# Side-chain swaps in a minibinder against TrkA

The target was the Trk system potassium uptake protein TrkA, from the Terrabacteria group.

Target sequence: MRIIIVGCGRMGAGLALTLTQRGHDVTVIDRDPTAFAALGERFSGRIITGHGFDREVLRHAGITRTDGLAAVTSSDETNVVTARAARQFFRVPRVVARLYDPRKAEIYRRLGVLTISTTEWGVHRITELLSYSWFEPIVSLGSSVDIVDVEAPPALVGRSLASLTVPGEVHPVAVSRGGRCFLPTPETRLQAGDLVHIAVLTTSTGRLKALLGV

Starting binder: MKEVIEEMRIIFRIIGLNPKDAKELVEIETEKKNLMLVLRIFIDEAADKLRKEGKSIDRVKRIGARVFKLFRES

Structure prediction before any mutation:
């Protein structure tokens, strides 16, 4: 893929190095040419000095042929404007803005800017590692719901998924069996070797543990 | 800032965003320079959309002039 990274601070440099290691064609833009030192000598992509929201700088970086753009400068508003321009004016298919302020990230997300808050992600991940000893989530849906994978314990084989359901708190959503994944009914019975994919409120993991006998 | 919110509701309607979000955007951006930067991209987007539809952009231009005049005077 061809990827533009706007901002060459710690996150921008880390993204650039990781994406080039994965075989992507990366161009990094920063207004400060000394920022590119963070890329080190192994970086094989392009560097461009300039303002990331400057349309001539973006065209020089090849934005008209770019598959993705990440705006990760130190300015939340610069990142929003850069991301919106890339999506709306240049039709870049995948655009992400990093914002420091999670309140602003939520507002701009409603306004159609795909945003992330790195603080929010860190809080979620550390909370998971401190809280879960049995269920490592495969997906977190916002701050309140996790999807976890549970191998069917032998004691539960033959029981229906209704016995693992707590309305509004714990909901089995899929079962993987024999290399297939399917959507169950409440009457679906667990078989040995089943992997159950369960949506659970982050405040209800204790209840899920109780249902599973752990 | 009521005038800015009302003008941006018009802009949001043009580009297909929820006009109710205009108030929240204007109020969360506490630094004048940052707010101007963000408002400009949405106003420019509205002008671009109308231009592509073959419609006049005069209203959007007047909105832009009024909004940024208010920031210069405050």
């Amino acid at each position: 893929m061809r990827i533009i990274i706007v901002g060459c601070g710690r996150m921008g440099a880390g993204l650039a190095l990781t994406l080039t290691q994965r075989g992507h064609d990366v161009t990094v833009i920063d207004r400060d040419p000394t920022a590119f030192a963070a890329l080190g000598e192994r970086f094989s992509g392009r560097i461009i000095t300039g303002h990331g929201f400057d349309r001539e700088v973006l065209r020089h970086a090849g934005i008209t042929r770019t598959d993705g753009l990440a705006a990760v400068t130190s300015s939340d508003e610069t990142n929003v404007v850069t991301a919106r321009a890339a999506r709306q004016f240049f039709r870049v298919p995948r655009v992400v803005a990093r914002l420091y302020d999670p309140r602003k990230a939520e507002i701009y997300r409603r306004l159609g800017v795909l945003t992330i808050s790195t603080t929010e992600w860190g809080v979620h991940r550390i909370t998971e590692l401190l809280s879960y000893s049995w269920f490592e989530p495969i997906v977190s849906l916002g701050s309140s719901v996790d999807i976890v994978d549970v191998e069917a314990p032998p004691a539960l084989v033959g029981r229906s998924l209704a016995s693992l359901t707590v309305p509004g708190e714990v909901h089995p959503v899929a079962v993987s069996r024999g290399g297939r994944c399917f959507l169950p009914t409440p009457e679906t019975r667990l078989q040995a070797g089943d992997l159950v994919h369960i949506a659970v409120l982050t405040t209800s993991t204790g209840r899920l543990k109780a249902l599973l006998g752990v | 800032m009521k005038e800015v919110i009302e003008e941006m509701r018009i802009i949001f309607r043009i580009i297909g965003l929820n006009p109710k979000d205009a108030k929240e955007l204007v109020e969360i951006e506490t630094e004048k320079k940052n707010l101007m930067l963000v408002l400009r991209i949405f106003i420019d987007e509205a002008a671009d959309k109308l231009r592509k539809e073959g419609k006049s952009i005069d209203r959007v231009k007047r909105i832009g002039a009024r909004v940024f005049k208010l920031f210069r005077e405050s």

All structures and binding outcomes described here were computed rather than measured.

## 1. Positions 37 and 42

Following two swaps in helix 3, methionine in place of Leu37 and tyrosine in place of Phe42, the binder was predicted to bind far more weakly than the starting design. Leu37 had rested against the target's Glu77 and Val81, and Phe42 against its Arg84. The variant could not be placed reliably on the target, and neither swap could be blamed alone. The start remained the running best.

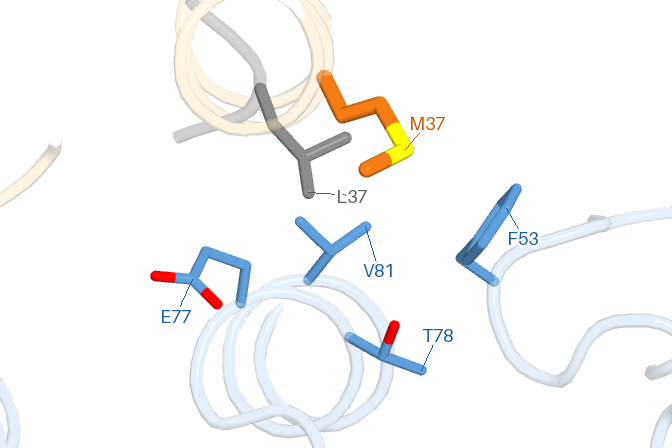
Methionine (orange) in place of Leu37 (gray), with the target's Phe53, Glu77, Thr78 and Val81 in blue. These views use one predicted model apiece and draw its polar contacts as dashes; some don't hold up in repeat predictions, and the text doesn't count them.

## 2. Positions 24 and 38

Scoring glutamine in place of Glu24 together with methionine in place of Val38 suggested poorer binding. On helix 2, glutamine reduced a salt bridge with the target's Arg110 to a hydrogen bond. On helix 3, methionine kept valine's contact with target Tyr108 but left Glu77 for Val80 and Val81. Binder residues 29 and 37 also lost their packing against that glutamate. Either swap could have been responsible, and neither was kept.

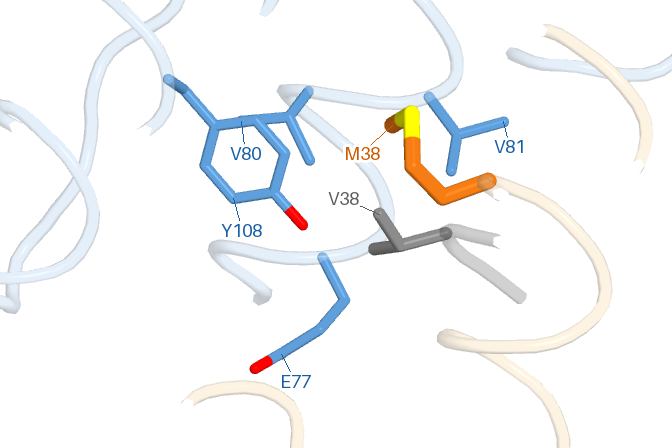
Methionine in place of Val38, with target residues Glu77, Val80, Val81 and Tyr108.

## 3. Position 38

When we introduced tryptophan in place of Val38, predicted binding held about steady. The large ring left target Glu77, kept Tyr108 and reached Val80, Val81, Arg84 and Leu111. Meanwhile the binder's Phe12 and Asp21 lost target Leu111, and its Leu25 lost target Tyr108. Gains and losses may have cancelled, and the running best stood.

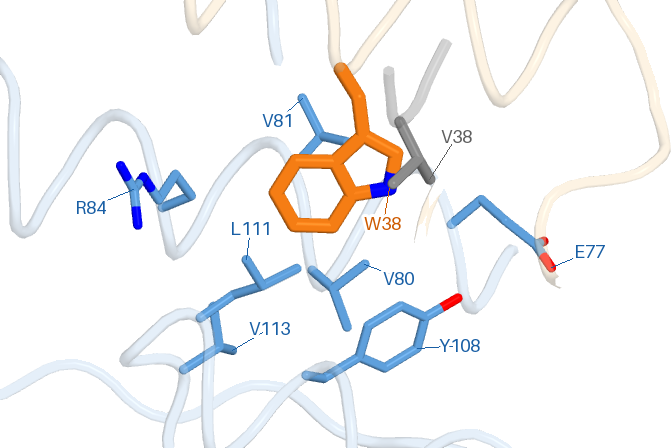
Tryptophan in place of Val38, among target residues including Val80, Val81, Arg84, Tyr108 and Leu111.

## 4. Position 41

Lysine in place of Ile41 was expected to weaken binding. From the middle of helix 3, isoleucine had lain across the target's Val81, Arg84, Ala85 and Phe89. Lysine lost Phe89 and brought a positive charge close to Arg84. A new salt bridge from binder Asp48 to target Arg55 apparently did not compensate, and the swap was dropped.

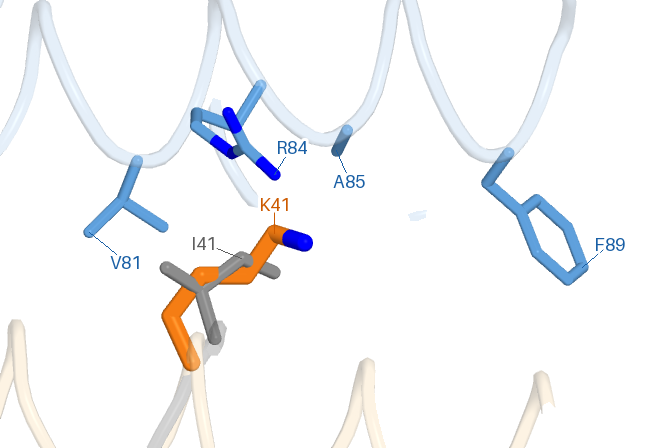
Lysine in place of Ile41, with the target's Val81, Arg84, Ala85 and Phe89.

## 5. Position 37

With valine in place of Leu37, the modelled binding was far weaker, and no dependable bound arrangement emerged. Valine is shorter and less suited to a helix, so it may have fallen short of the target's Glu77 and Val81 or unsettled helix 3. Leucine stayed.

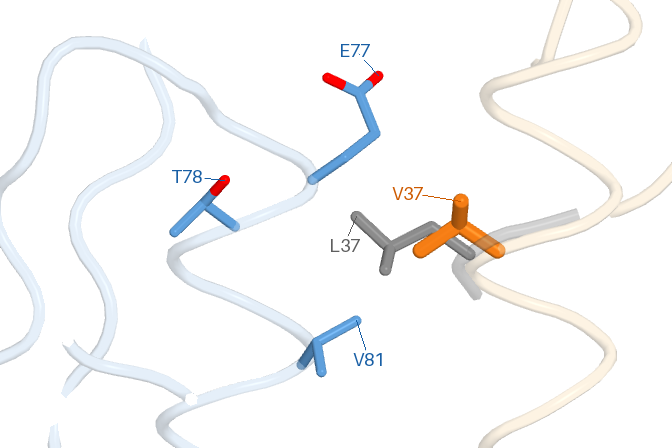
Valine in place of Leu37, with the target's Glu77, Thr78 and Val81.

## 6. Position 29

Following a swap to valine in place of Glu29, the binder was predicted to bind about as strongly as before. This loop glutamate had formed a salt bridge with target Lys104 and a hydrogen bond to Tyr108, but sat near the target's like-charged Glu77. Valine touched only Glu77. Relief from repulsion may have offset the lost polar contacts, and the running best was unchanged.

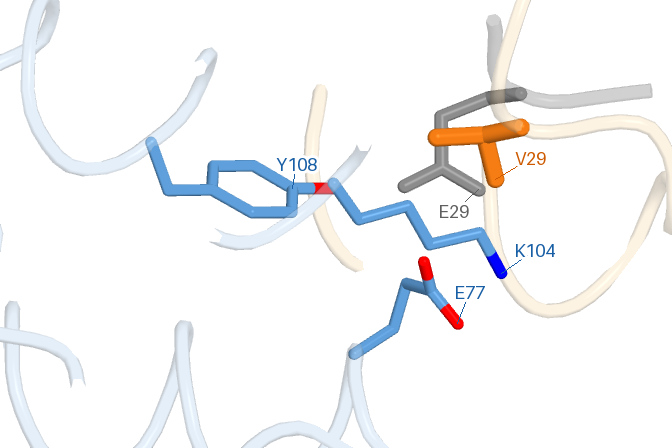
Valine in place of Glu29, with the target's Glu77, Lys104 and Tyr108.

## 7. Positions 28 and 38

Scoring tryptophan in place of both Ile28 and Val38 suggested much poorer binding, with no trustworthy placement on the target. Ile28, on helix 2, had nestled against target Arg103, Lys104 and Ile107. Since Trp38 alone was tolerated in design 3, the likely trouble was bulk at position 28 or the two rings in combination. Both were discarded.

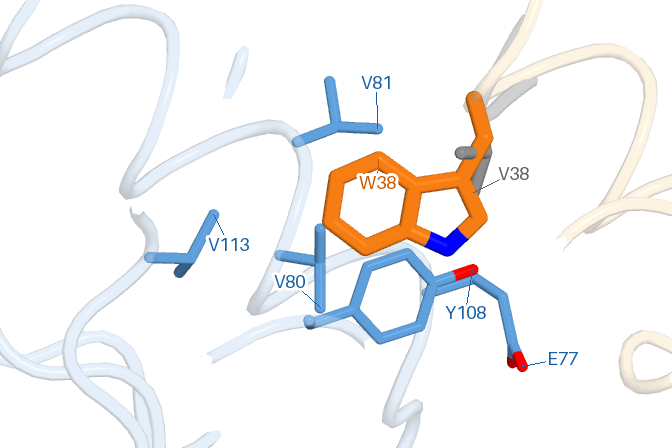
Tryptophan in place of Val38, laid onto the earlier design's pose, with target Glu77, Val80, Val81, Tyr108 and Val113.

## 8. Positions 21 and 45

When we introduced proline in place of Asp21 and arginine in place of Glu45, predicted binding became far looser. The two acids had formed salt bridges with the target's Arg110 and Arg84, respectively. The new complex was too uncertain to read, but proline may have distorted helix 2, and arginine may have repelled Arg84. Neither swap was carried forward.

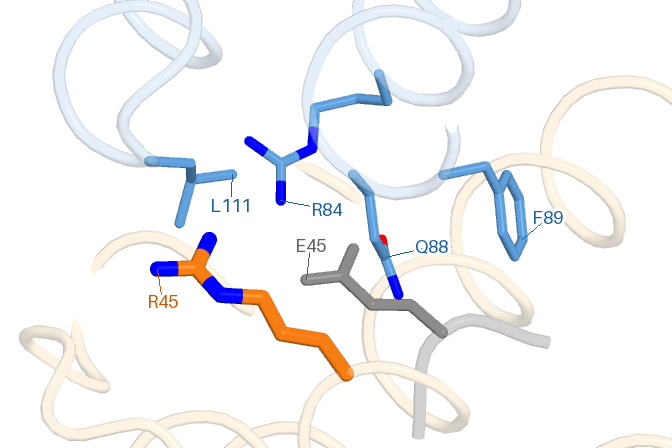
Arginine in place of Glu45, with the target's Arg84, Gln88, Phe89 and Leu111.

## 9. Position 45

This design modelled tyrosine in place of Glu45, which appeared to impair binding severely and left the binder's placement unresolved. From helix 3, glutamate had paired with target Arg84 and leaned on Gln88. A neutral ring cannot form that salt bridge, which suggested that the charge mattered, though bulk may also have hurt. The start was still the running best.

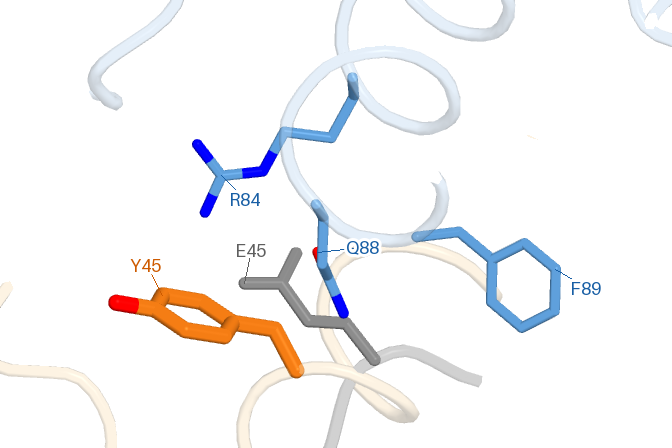
Tyrosine in place of Glu45, with the target's Arg84, Gln88 and Phe89.

## 10. Position 28

Valine in place of Ile28 was expected to improve binding, and this design became the running best. Valine met the same target residues, Arg103, Lys104 and Ile107, so the contacts did not explain the gain. The smaller side chain may simply have fitted more easily.

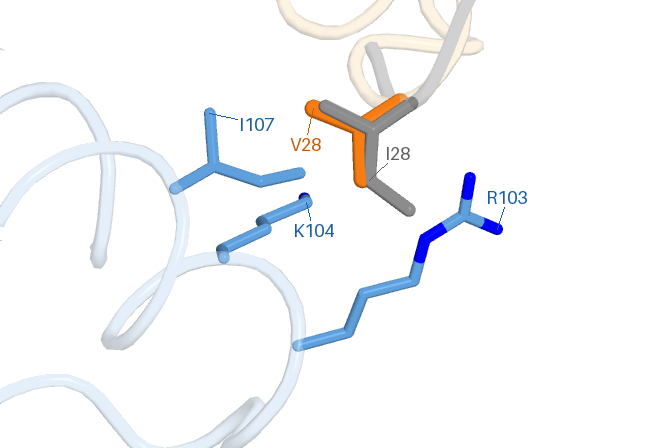
Valine in place of Ile28, with the target's Arg103, Lys104 and Ile107.

## 11. Position 17

Following a swap to histidine in place of Leu17, the binder was predicted to bind far more weakly than the new running best. This loop residue still touched target Leu111, and now hydrogen-bonded to its backbone and to target Arg84. However, the binder's Asp21, Leu37 and Ile41 lost contact with target Leu111, Glu77 and Phe89, respectively. The new bonds seemed a poor trade for that packing, and leucine was retained.

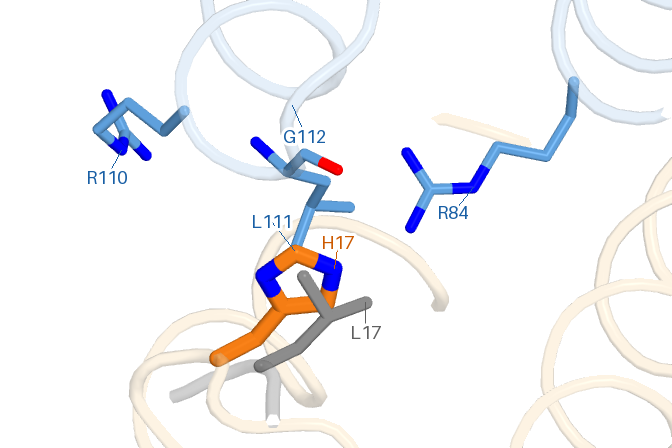
Histidine in place of Leu17, with the target's Arg84, Arg110, Leu111 and Gly112.

## 12. Position 37

Scoring methionine in place of Leu37 suggested essentially unchanged binding, and the swap was not kept. Methionine preserved the contacts with target Glu77 and Val81, plausibly because it has the reach that valine lacked. This cast suspicion on Tyr42 in design 1, although that swap was never tested alone and the running best had since changed.

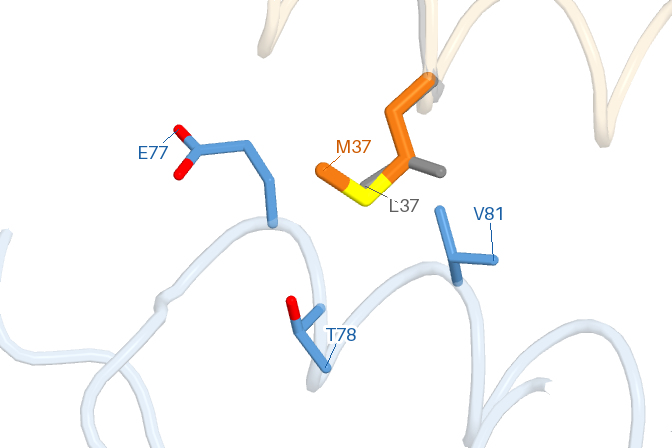
Methionine in place of Leu37, with the target's Glu77, Thr78 and Val81.

## 13. Position 71

When we introduced isoleucine in place of Phe71, predicted binding tightened. Neither side chain at this helix 4 position touched the target consistently, so the contacts offered no explanation. An effect on the binder's own fold was possible. Ile71 joined Val28 in the running best.

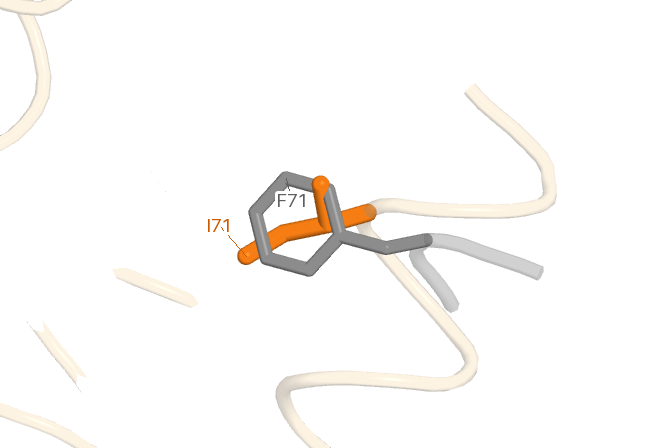
Isoleucine in place of Phe71, with no target residue near enough to be drawn.

## 14. Position 21

Modelled here was lysine in place of Asp21, and it appeared to impair binding greatly. Contact with target Leu111 survived, but the salt bridge to target Arg110 gave way to two neighbouring positive charges. That reversal probably outweighed a new bridge from binder Asp48 to target Arg55. Aspartate stayed.

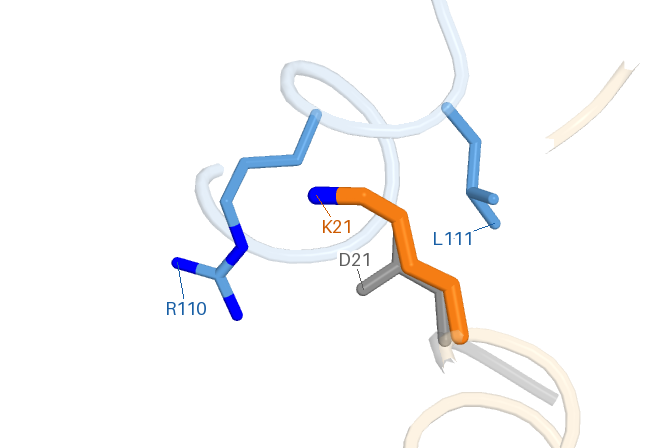
Lysine in place of Asp21, with the target's Arg110 and Leu111.

## 15. Position 15

Valine in place of Ile15 was expected to weaken binding. The helix 1 isoleucine had only grazed target Arg84, and valine made no lasting contact. So small a loss hardly explained the result, and packing within the binder may also have suffered. The running best stood.

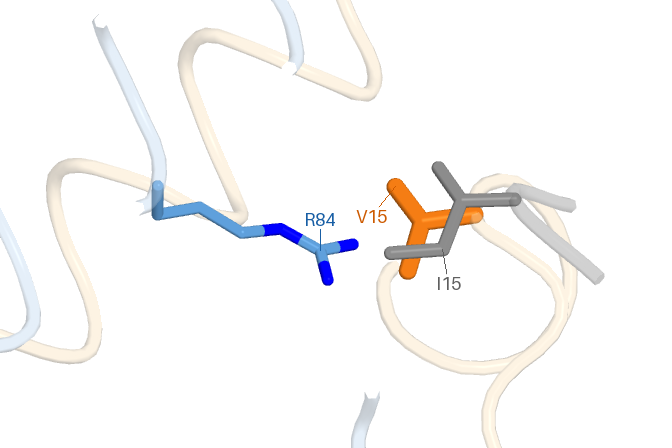
Valine in place of Ile15, with the target's Arg84.

## 16. Positions 24 and 44

Following two swaps, aspartate in place of Glu24 and leucine in place of Asp44, the binder was predicted to bind more strongly. The shorter acid kept the salt bridge with target Arg110 and the contact with Ile107. On helix 3, Asp44 had brushed the target's Arg55 and Phe89, whereas leucine brushed only Phe89. These small differences did not account for the gain, and neither swap could take sole credit. Both were kept.

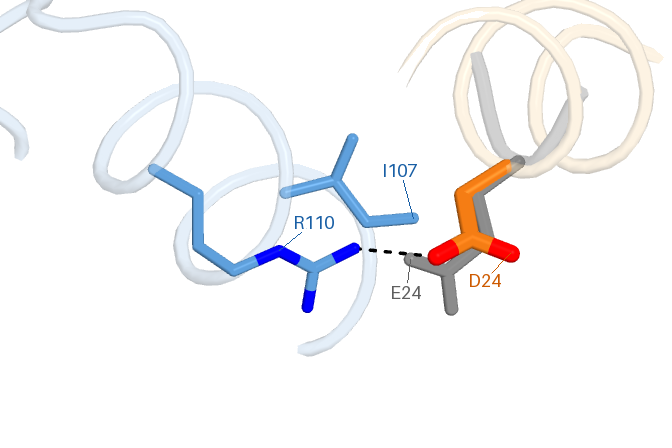
Aspartate in place of Glu24, with the target's Ile107 and Arg110.

## The final design and what the predictions favored

Design 16 was the best overall, with far better predicted binding than the start and a confidently modelled interface. It carried Asp24, Val28, Leu44 and Ile71.

Final binder: MKEVIEEMRIIFRIIGLNPKDAKDLVEVETEKKNLMLVLRIFILEAADKLRKEGKSIDRVKRIGARVFKLIRES

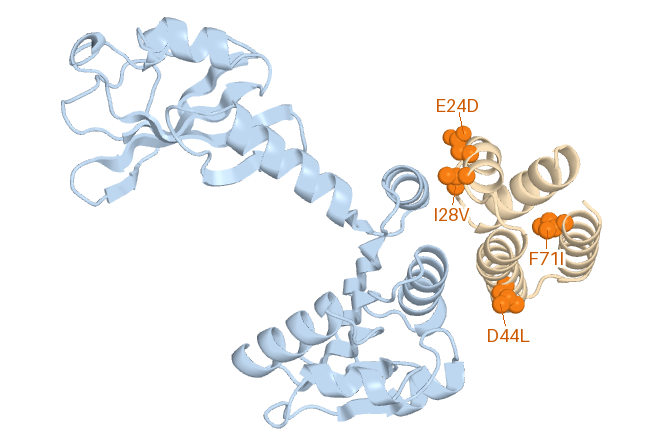
The final complex, with the target pale blue, the binder pale orange and the side chains that differ from the start as orange spheres.

The predictions favored a nonpolar binding face flanked by acids that met the target's arginines. On that face, the binder did best with leucine at 17 against target Leu111, leucine or methionine at 37 against target Glu77 and Val81, and isoleucine at 41 across target Val81, Arg84, Ala85 and Phe89. Compact valine suited position 28, beside target Arg103, Lys104 and Ile107. The favored acids were Asp21 and Asp24 facing target Arg110, and Glu45 facing target Arg84. Binder positions 29 and 38 tolerated valine and tryptophan, respectively, while isoleucine was preferred at 15 and 71 despite little or no target contact.

The predictions disfavored lysine at 21 or 41, next to the target's arginines, as well as histidine at 17, valine at 15 or 37, and tyrosine at 45. Tryptophan at 28 and tyrosine at 42 were suspect too, though each was seen only alongside another swap.